# Recognizing a charged helix and its neighboring loops on P-II

A surface that mixes acidic and basic side chains with exposed backbone is difficult to bind, because each polar group stripped of water needs a new partner. Nitrogen regulatory protein P-II poses this problem to an antibody Fv, whose heavy and light chains are marked HC and LC and each numbered sequentially.

Target sequence: MKKLEIVVKPEKLEDLKMILDECKASGLMITNIMGYGNQKGFRQLYRGAEYQVNLLPKVKVESVVDDEAAVQIIDKVVDRINTGNYGDGKIFVYDVEDAVRIRTGERGAEAL

Starting Fv: VH: EVQLVESGGGLVQPGKSLKLSCEASGFTFSKNFMHWVRQAPGRGLESVAYISRNGGKIKYADAVKGRFTVSRDNAKNLLFLQMNILKSEDTAMYYCARQLEMIFYWGQGTMVTVSS VL: DIQMTQSPSSLPASLGDRVTINCQASQDFGDNLNWYQQKPGKAPKLLIYYVDDLEDGVPSRFSGSGSGRDSSFTISSLESEDIGSYYCQQDDDGKLTFGPGTKLEIK

Folding the sequences together gives this model.
Amino acid sequence: MKKLEIVVKPEKLEDLKMILDECKASGLMITNIMGYGNQKGFRQLYRGAEYQVNLLPKVKVESVVDDEAAVQIIDKVVDRINTGNYGDGKIFVYDVEDAVRIRTGERGAEAL
Amino acid sequence: EVQLVESGGGLVQPGKSLKLSCEASGFTFSKNFMHWVRQAPGRGLESVAYISRNGGKIKYADAVKGRFTVSRDNAKNLLFLQMNILKSEDTAMYYCARQLEMIFYWGQGTMVTVSS
Amino acid sequence: DIQMTQSPSSLPASLGDRVTINCQASQDFGDNLNWYQQKPGKAPKLLIYYVDDLEDGVPSRFSGSGSGRDSSFTISSLESEDIGSYYCQQDDDGKLTFGPGTKLEIK
């Protein structure tokens, strides 16, 4: 099992949700975050002085999926979300040792 | 050396079809986004079509939607533009362009003339 | 749809002049703005990418700047080889939008 942690621009969330649905991922966790990195950002005037803002809103989507679905999701995200620009996002991939459904005690893939 | 060679242009009557090809060499074609961009004589540049690395994402200019189809063959390093129901306003030089991040490389173009 | 404008549309200038071409977009371009030079009968040549980064082999007299919806392209000292048309370009999720172009002519 893999946990995918996918960070994208907010305007890409609907495209990302469509990819995850195509790959039959379930149990999405969505978090609004602020990203800081190598993006140039944008410039803002304050009292006539210009300064740079490079802390930008992003969306983090997390899902635990089987290994085959993880490969498919990664391939589709890299193909369809990527624009070639700074700030397209990142995918972090984690091994998941076990999952447990609290209601039933089911373990592993059956708990998903 | 990166090379993009367009072909398939020519003189064609309105309402007819034409298929353009772009042969790529000198880079890993399957890792690059590809574009068709056109320029009418004496006019500016206009994006026609975009295709992602594996074809999962495709975009068209409004003027060509439903008439043009972009496709790619990553095994043969080929980009295609199928142009159906051609109109006189489709007359232009058609460029193949490869995108690596935000850096674009252009072919020399193939001329399409749509005239009675 | 993104709309882009350029000013001026035609620019006669003298050798050694400082030349500035402006580009306006209907939508914030973020970091995604390029400048191209096109000689008659030739494919466009990328000069500036990511607003202000020079492409390899482009002379340092060329520069770009801007943010939000406004970008400027500057030639610090015009040379005879700089004749041609200049285009700004924005990327909207894979669909490219170009400015209408500025024809630079030497008097």

All structures and effects here are computed, so each outcome reflects a model's assessment of the interface and not a measurement. Each mutant is compared with the baseline, the best design so far.

In the starting model, CDR-H2 gathers around target D79 and R80, while CDR-H1 and CDR-H3 meet the target loop running from N82 to Y86. The light chain shares this loop and also reaches target K12, K40 and R43.

## The loop contacts and flanking lysines

HC M102→P, in CDR-H3, is predicted to destabilize the complex. Methionine rests against target N85, whereas the mutant cannot be placed reliably on the target. Proline probably sacrifices that packing and may also distort the CDR.

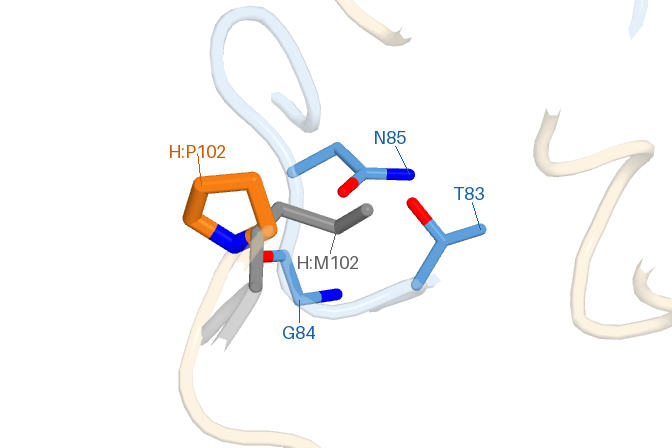
HC M102→P, with the old side chain gray, the new one orange, and target T83, G84 and N85 blue. In every panel, a dashed line is a polar contact in that particular model; the text counts only contacts that most of the models share.

Together, HC F33→W, HC R53→Y and LC D31→E also lower predicted stability. In the baseline, HC F33 lies against target N82 and T83, the HC R53 backbone bonds to target D79, and LC D31 bonds to the backbone of target K40. No dependable arrangement emerges, and the blame cannot be divided.

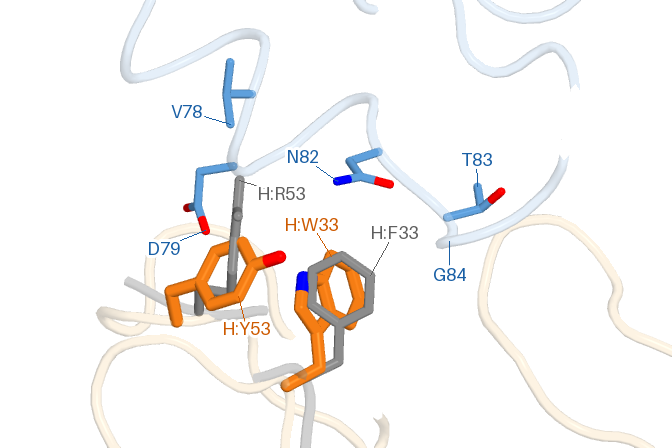
HC F33→W and R53→Y laid onto the baseline pose, near target D79, N82 and T83.

In CDR-L2, LC Y50→E is expected to destabilize the complex. This tyrosine packs against target Y86 and hydrogen-bonds to the backbone of target G84, while its own backbone engages target K40. The mutant's placement is uncertain, but glutamate plausibly lacks the necessary reach and aromatic surface.

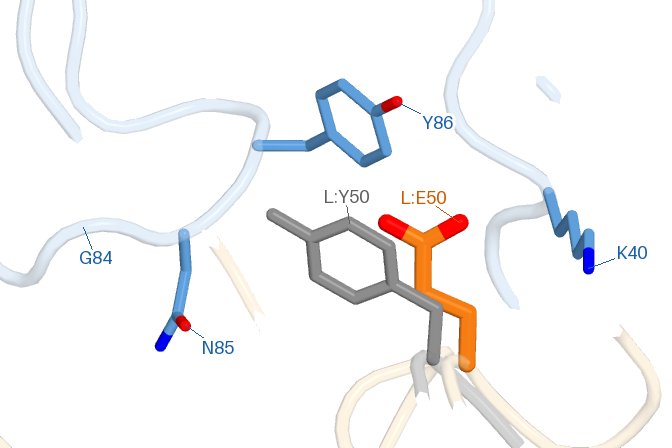
LC Y50→E beside target K40, G84 and Y86.

LC D93→E, in CDR-L3, is likewise predicted to be destabilizing. Aspartate forms a salt bridge with target K12, and the mutant yields no trustworthy contacts. Because the charge is conserved, side-chain length is the likely difficulty.

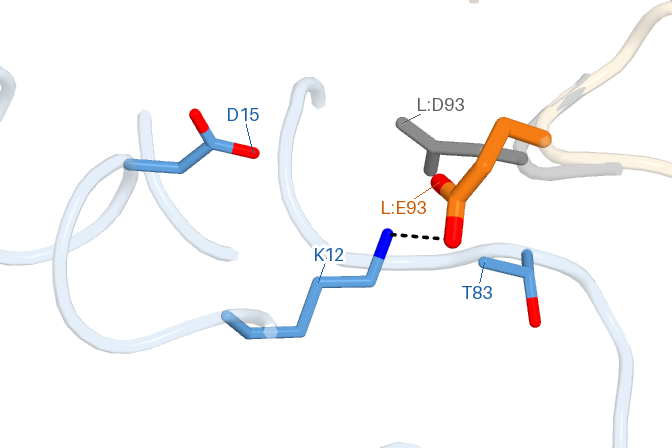
LC D93→E with target K12, D15 and T83.

## The margins of the interface

The model predicts a less stable complex for HC G55→F. This CDR-H2 glycine only grazes target D79, yet its replacement leaves the binding mode unresolved. The turn may lack room for a ring, or need backbone angles that favor glycine.

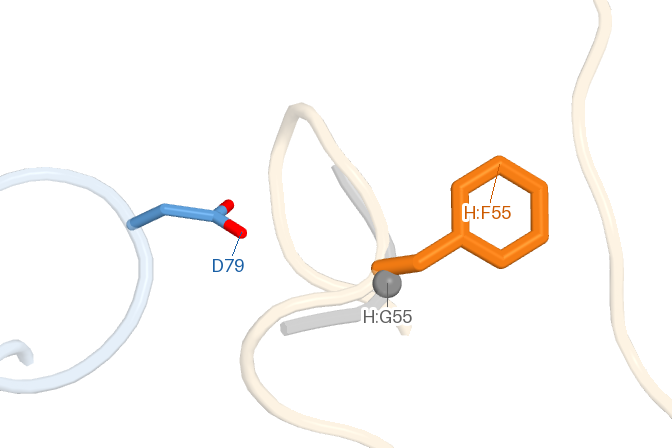
HC G55→F next to target D79.

LC D91→H leaves predicted stability essentially unchanged. The CDR-L3 aspartate skims target T83 and N85, whereas histidine hydrogen-bonds to N85 and the T83 backbone. These bonds may merely repay the cost of displacing water, and the substitution is not kept.

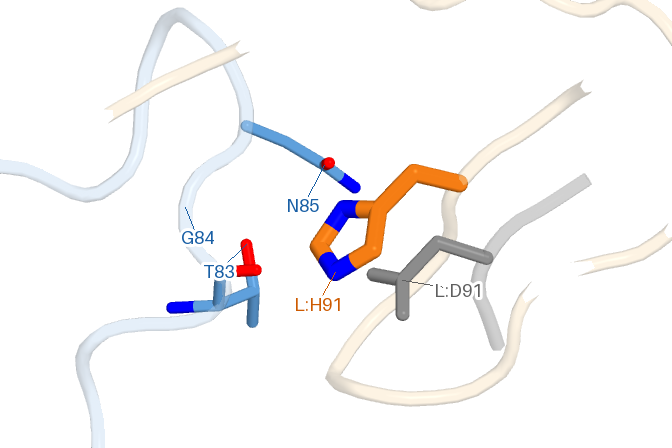
LC D91→H facing target T83, G84 and N85.

HC E101→S is computed to destabilize the complex. The CDR-H3 glutamate makes only glancing contact with target G84, and the mutant has no well-defined orientation. Direct contacts do not explain the loss.

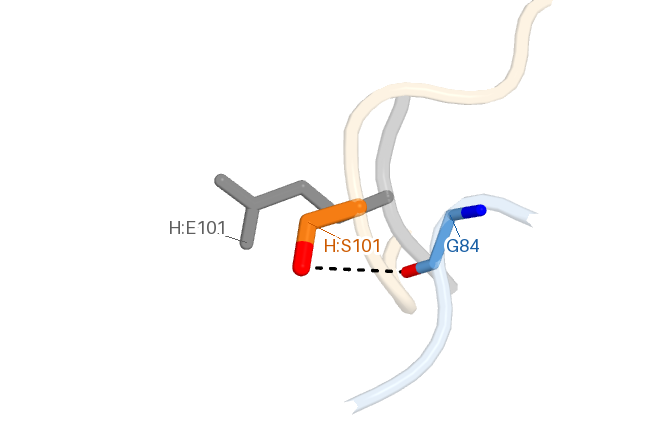
HC E101→S near target G84.

HC G55→T also reduces predicted stability. A marginal contact with target D79 again gives way to an uncertain complex. Since threonine is much smaller than phenylalanine, the result suggests a need for glycine itself.

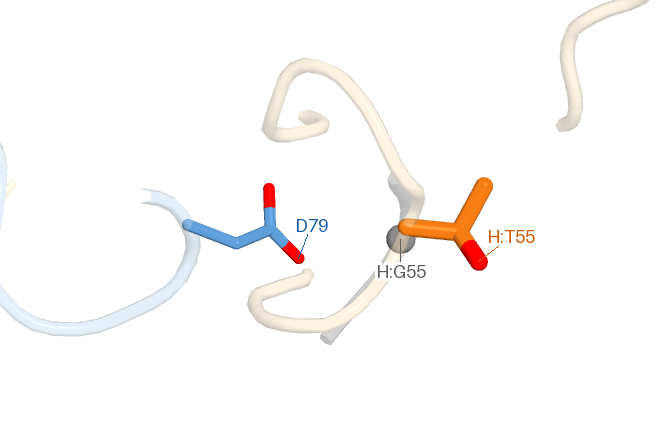
HC G55→T alongside target D79.

## CDR-H2 and the target helix

Combining HC Y50→F, HC G56→E and LC Y50→R is predicted to destabilize the complex. Originally, HC Y50 brushes target N82, the HC G56 backbone bonds to target D79, and LC Y50 lies against target Y86. The mutant cannot be positioned convincingly. Placing glutamate near target D79 and arginine near target K40 could cause repulsion, although neither effect is isolated.

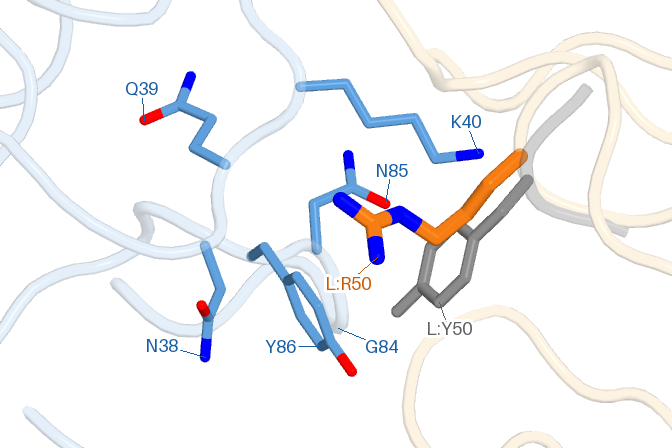
LC Y50→R among target K40, G84 and Y86.

The mutant carrying HC Y50→K, R53→K and N54→T is also less stable in the prediction. It alters the faint contact with target N82 and the residues whose backbones hold target D79. Its own contacts are undetermined; branched threonine might strain the turn, but either lysine could be responsible.

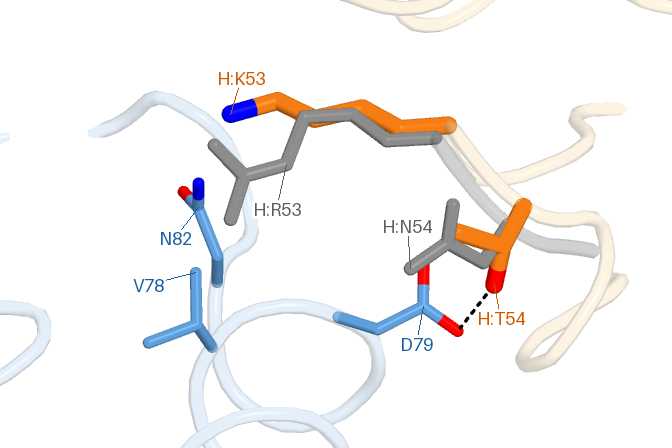
HC R53→K and N54→T with target V78, D79 and N82.

HC S52→T with LC D53→G and LC D91→N is expected to destabilize the complex. In the baseline, HC S52 hydrogen-bonds to target D79, LC D53 pairs with target K40, and LC D91 sits at the edge of target T83 and N85. Glycine necessarily forfeits the salt bridge, but without a credible structure or separate mutants its share is unknown.

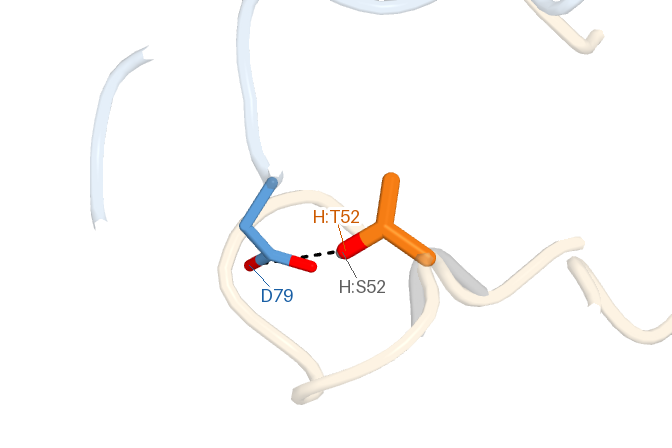
HC S52→T beside target D79.

HC R53→L is predicted to stabilize the complex greatly and becomes the baseline. Both residues bond to target D79 through their backbone, and HC N54 actually loses its packing against D79, so the contacts do not account for the gain. Leucine may favor the bound loop conformation, or cost less to desolvate than arginine.

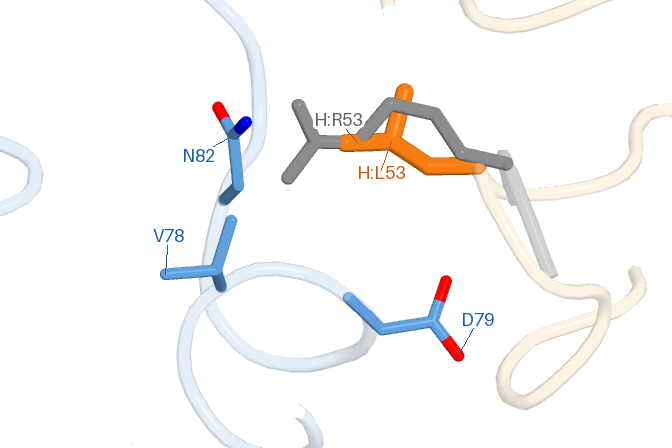
HC R53→L near target V78, D79 and N82.

On this background, HC S52→D causes a large predicted destabilization. Serine nestles against target D79 and hydrogen-bonds to it, whereas the mutant finds no clear binding mode. Aspartate removes a donor and presumably sets one carboxylate against another.

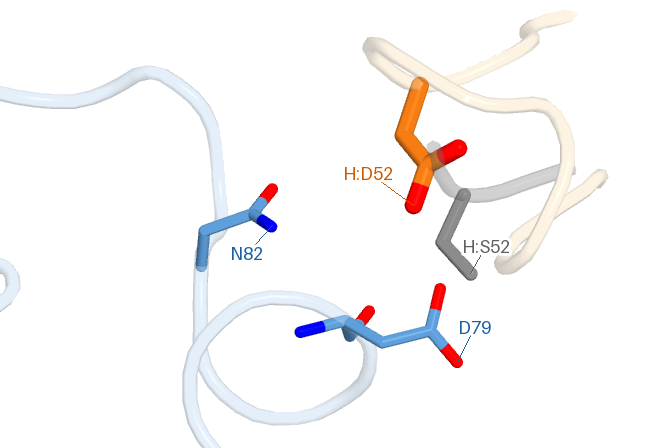
HC S52→D with target D79 and N82.

HC N54→L further stabilizes the modelled complex and is carried forward. Leucine keeps the backbone hydrogen bond to target D79 and restores packing against that residue. Elsewhere, LC D93 no longer lies close to the like-charged target D15. Either change could contribute.

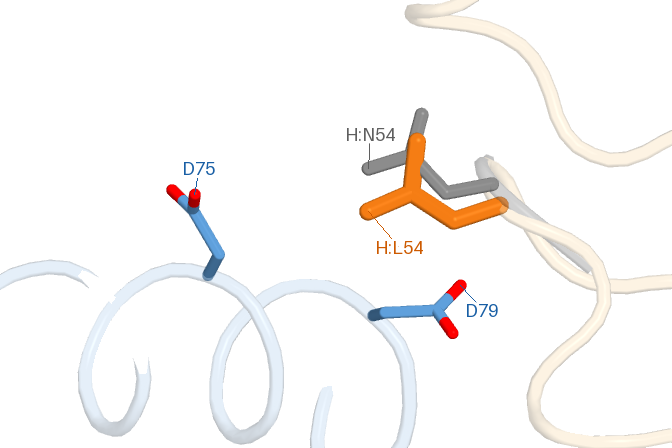
HC N54→L beside target D75 and D79.

HC S52→R is predicted to destabilize the complex severely. The serine's close contact with target D79 is replaced by no reliable interface. Although arginine complements the target's charge, it is probably too large for this position.

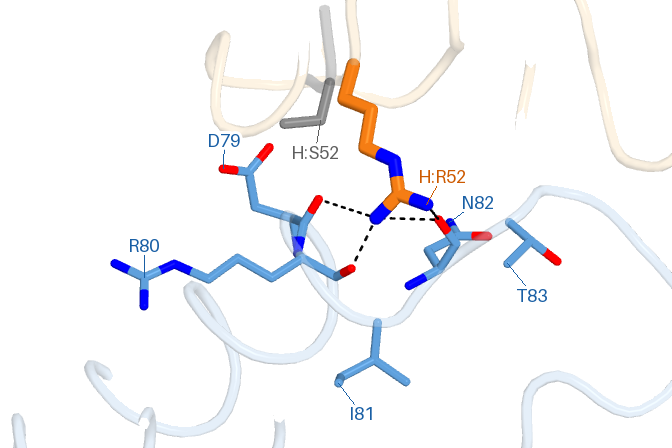
HC S52→R with target D79 through T83.

## The light-chain surface and the helix contact

LC D91→E lowers the predicted stability of the complex. Aspartate now grazes only target T83, and glutamate adds merely a faint contact with target N85. HC F33 gains packing against target G84, while LC Y50 loses its bond to the G84 backbone. The longer side chain may bring charge into the interface without a partner.

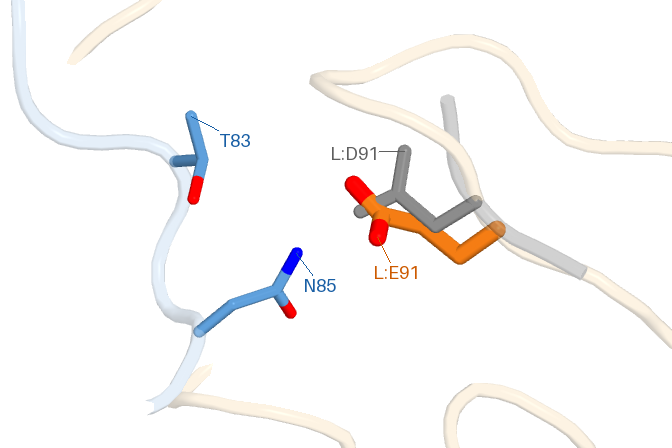
LC D91→E facing target T83 and N85.

HC T28→I, LC D31→Y and LC D91→N together are predicted to stabilize the complex, and all enter the baseline. In CDR-L1, LC D31 lies against target K40 and Y86; tyrosine instead packs against K40 and R43 and hydrogen-bonds to R43. HC position 28 has no persistent target contact before or after, and LC N91 gives up the slight contact with target T83. Elsewhere, HC M102 gains packing with target Y86, and LC Y50 gains packing with target K40 but loses its bond to target G84. The new tyrosine offers a plausible explanation, but no mutant isolates it.

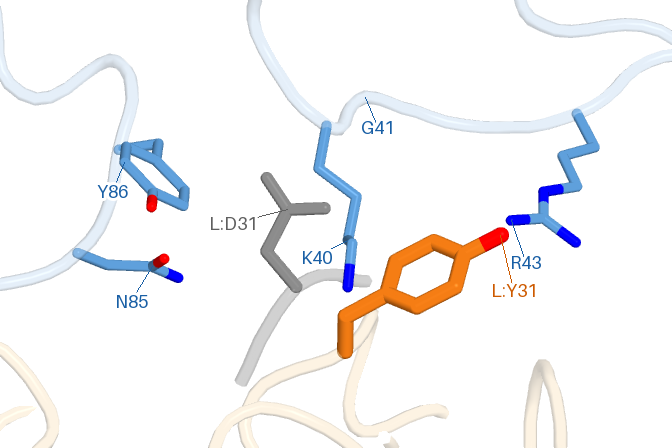
LC D31→Y among target K40, R43 and Y86.

HC S52→T alone strongly destabilizes the predicted complex. Threonine retains both the hydrogen bond and the packing with target D79, so the contacts leave the loss unexplained. Its extra methyl group may crowd the turn, consistent with the poor showing of aspartate and arginine, which are also larger than serine.

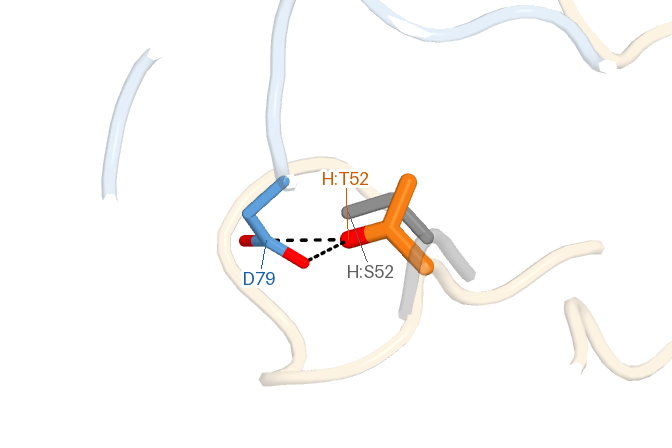
HC S52→T against target D79.

## What the site asks of a binder

The best design carries HC T28→I, R53→L and N54→L with LC D31→Y and D91→N. Its interface is modelled with confidence, and the complex is predicted to be far more stable than the starting one.

Final Fv: VH: EVQLVESGGGLVQPGKSLKLSCEASGFIFSKNFMHWVRQAPGRGLESVAYISLLGGKIKYADAVKGRFTVSRDNAKNLLFLQMNILKSEDTAMYYCARQLEMIFYWGQGTMVTVSS VL: DIQMTQSPSSLPASLGDRVTINCQASQDFGYNLNWYQQKPGKAPKLLIYYVDDLEDGVPSRFSGSGSGRDSSFTISSLESEDIGSYYCQQNDDGKLTFGPGTKLEIK

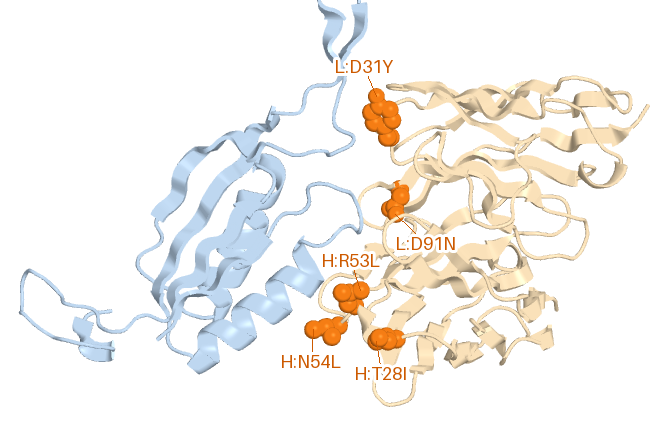
The final complex, with the target pale blue, the binder pale orange and the substituted side chains as orange spheres.

The predictions favor a CDR-H2 turn that holds target D79 through the HC S52 hydroxyl and the backbone of HC positions 53, 54 and 56. Serine is preferred at HC 52 and glycine at HC 55, while leucines at HC 53 and 54 provide the only gains traceable to single substitutions. Nearby, HC K57 engages target R80, HC F33 covers target N82 and T83, and HC Q99 bonds to the T83 backbone.

Around target K40, R43 and Y86, the favored design offers broad packing surfaces from LC Y50, HC M102 and, with less direct support, LC Y31. Short acidic side chains complete the site, pairing LC D52 with target K40 and LC D93 with target K12.

The predictions argue against enlarging HC S52 or G55, placing serine at HC 101 or proline at HC 102, exchanging LC Y50 for a charged residue, and lengthening LC 91 or 93 to glutamate. On this surface, a complementary charge or an added hydrogen bond does not by itself ensure a more stable modelled complex.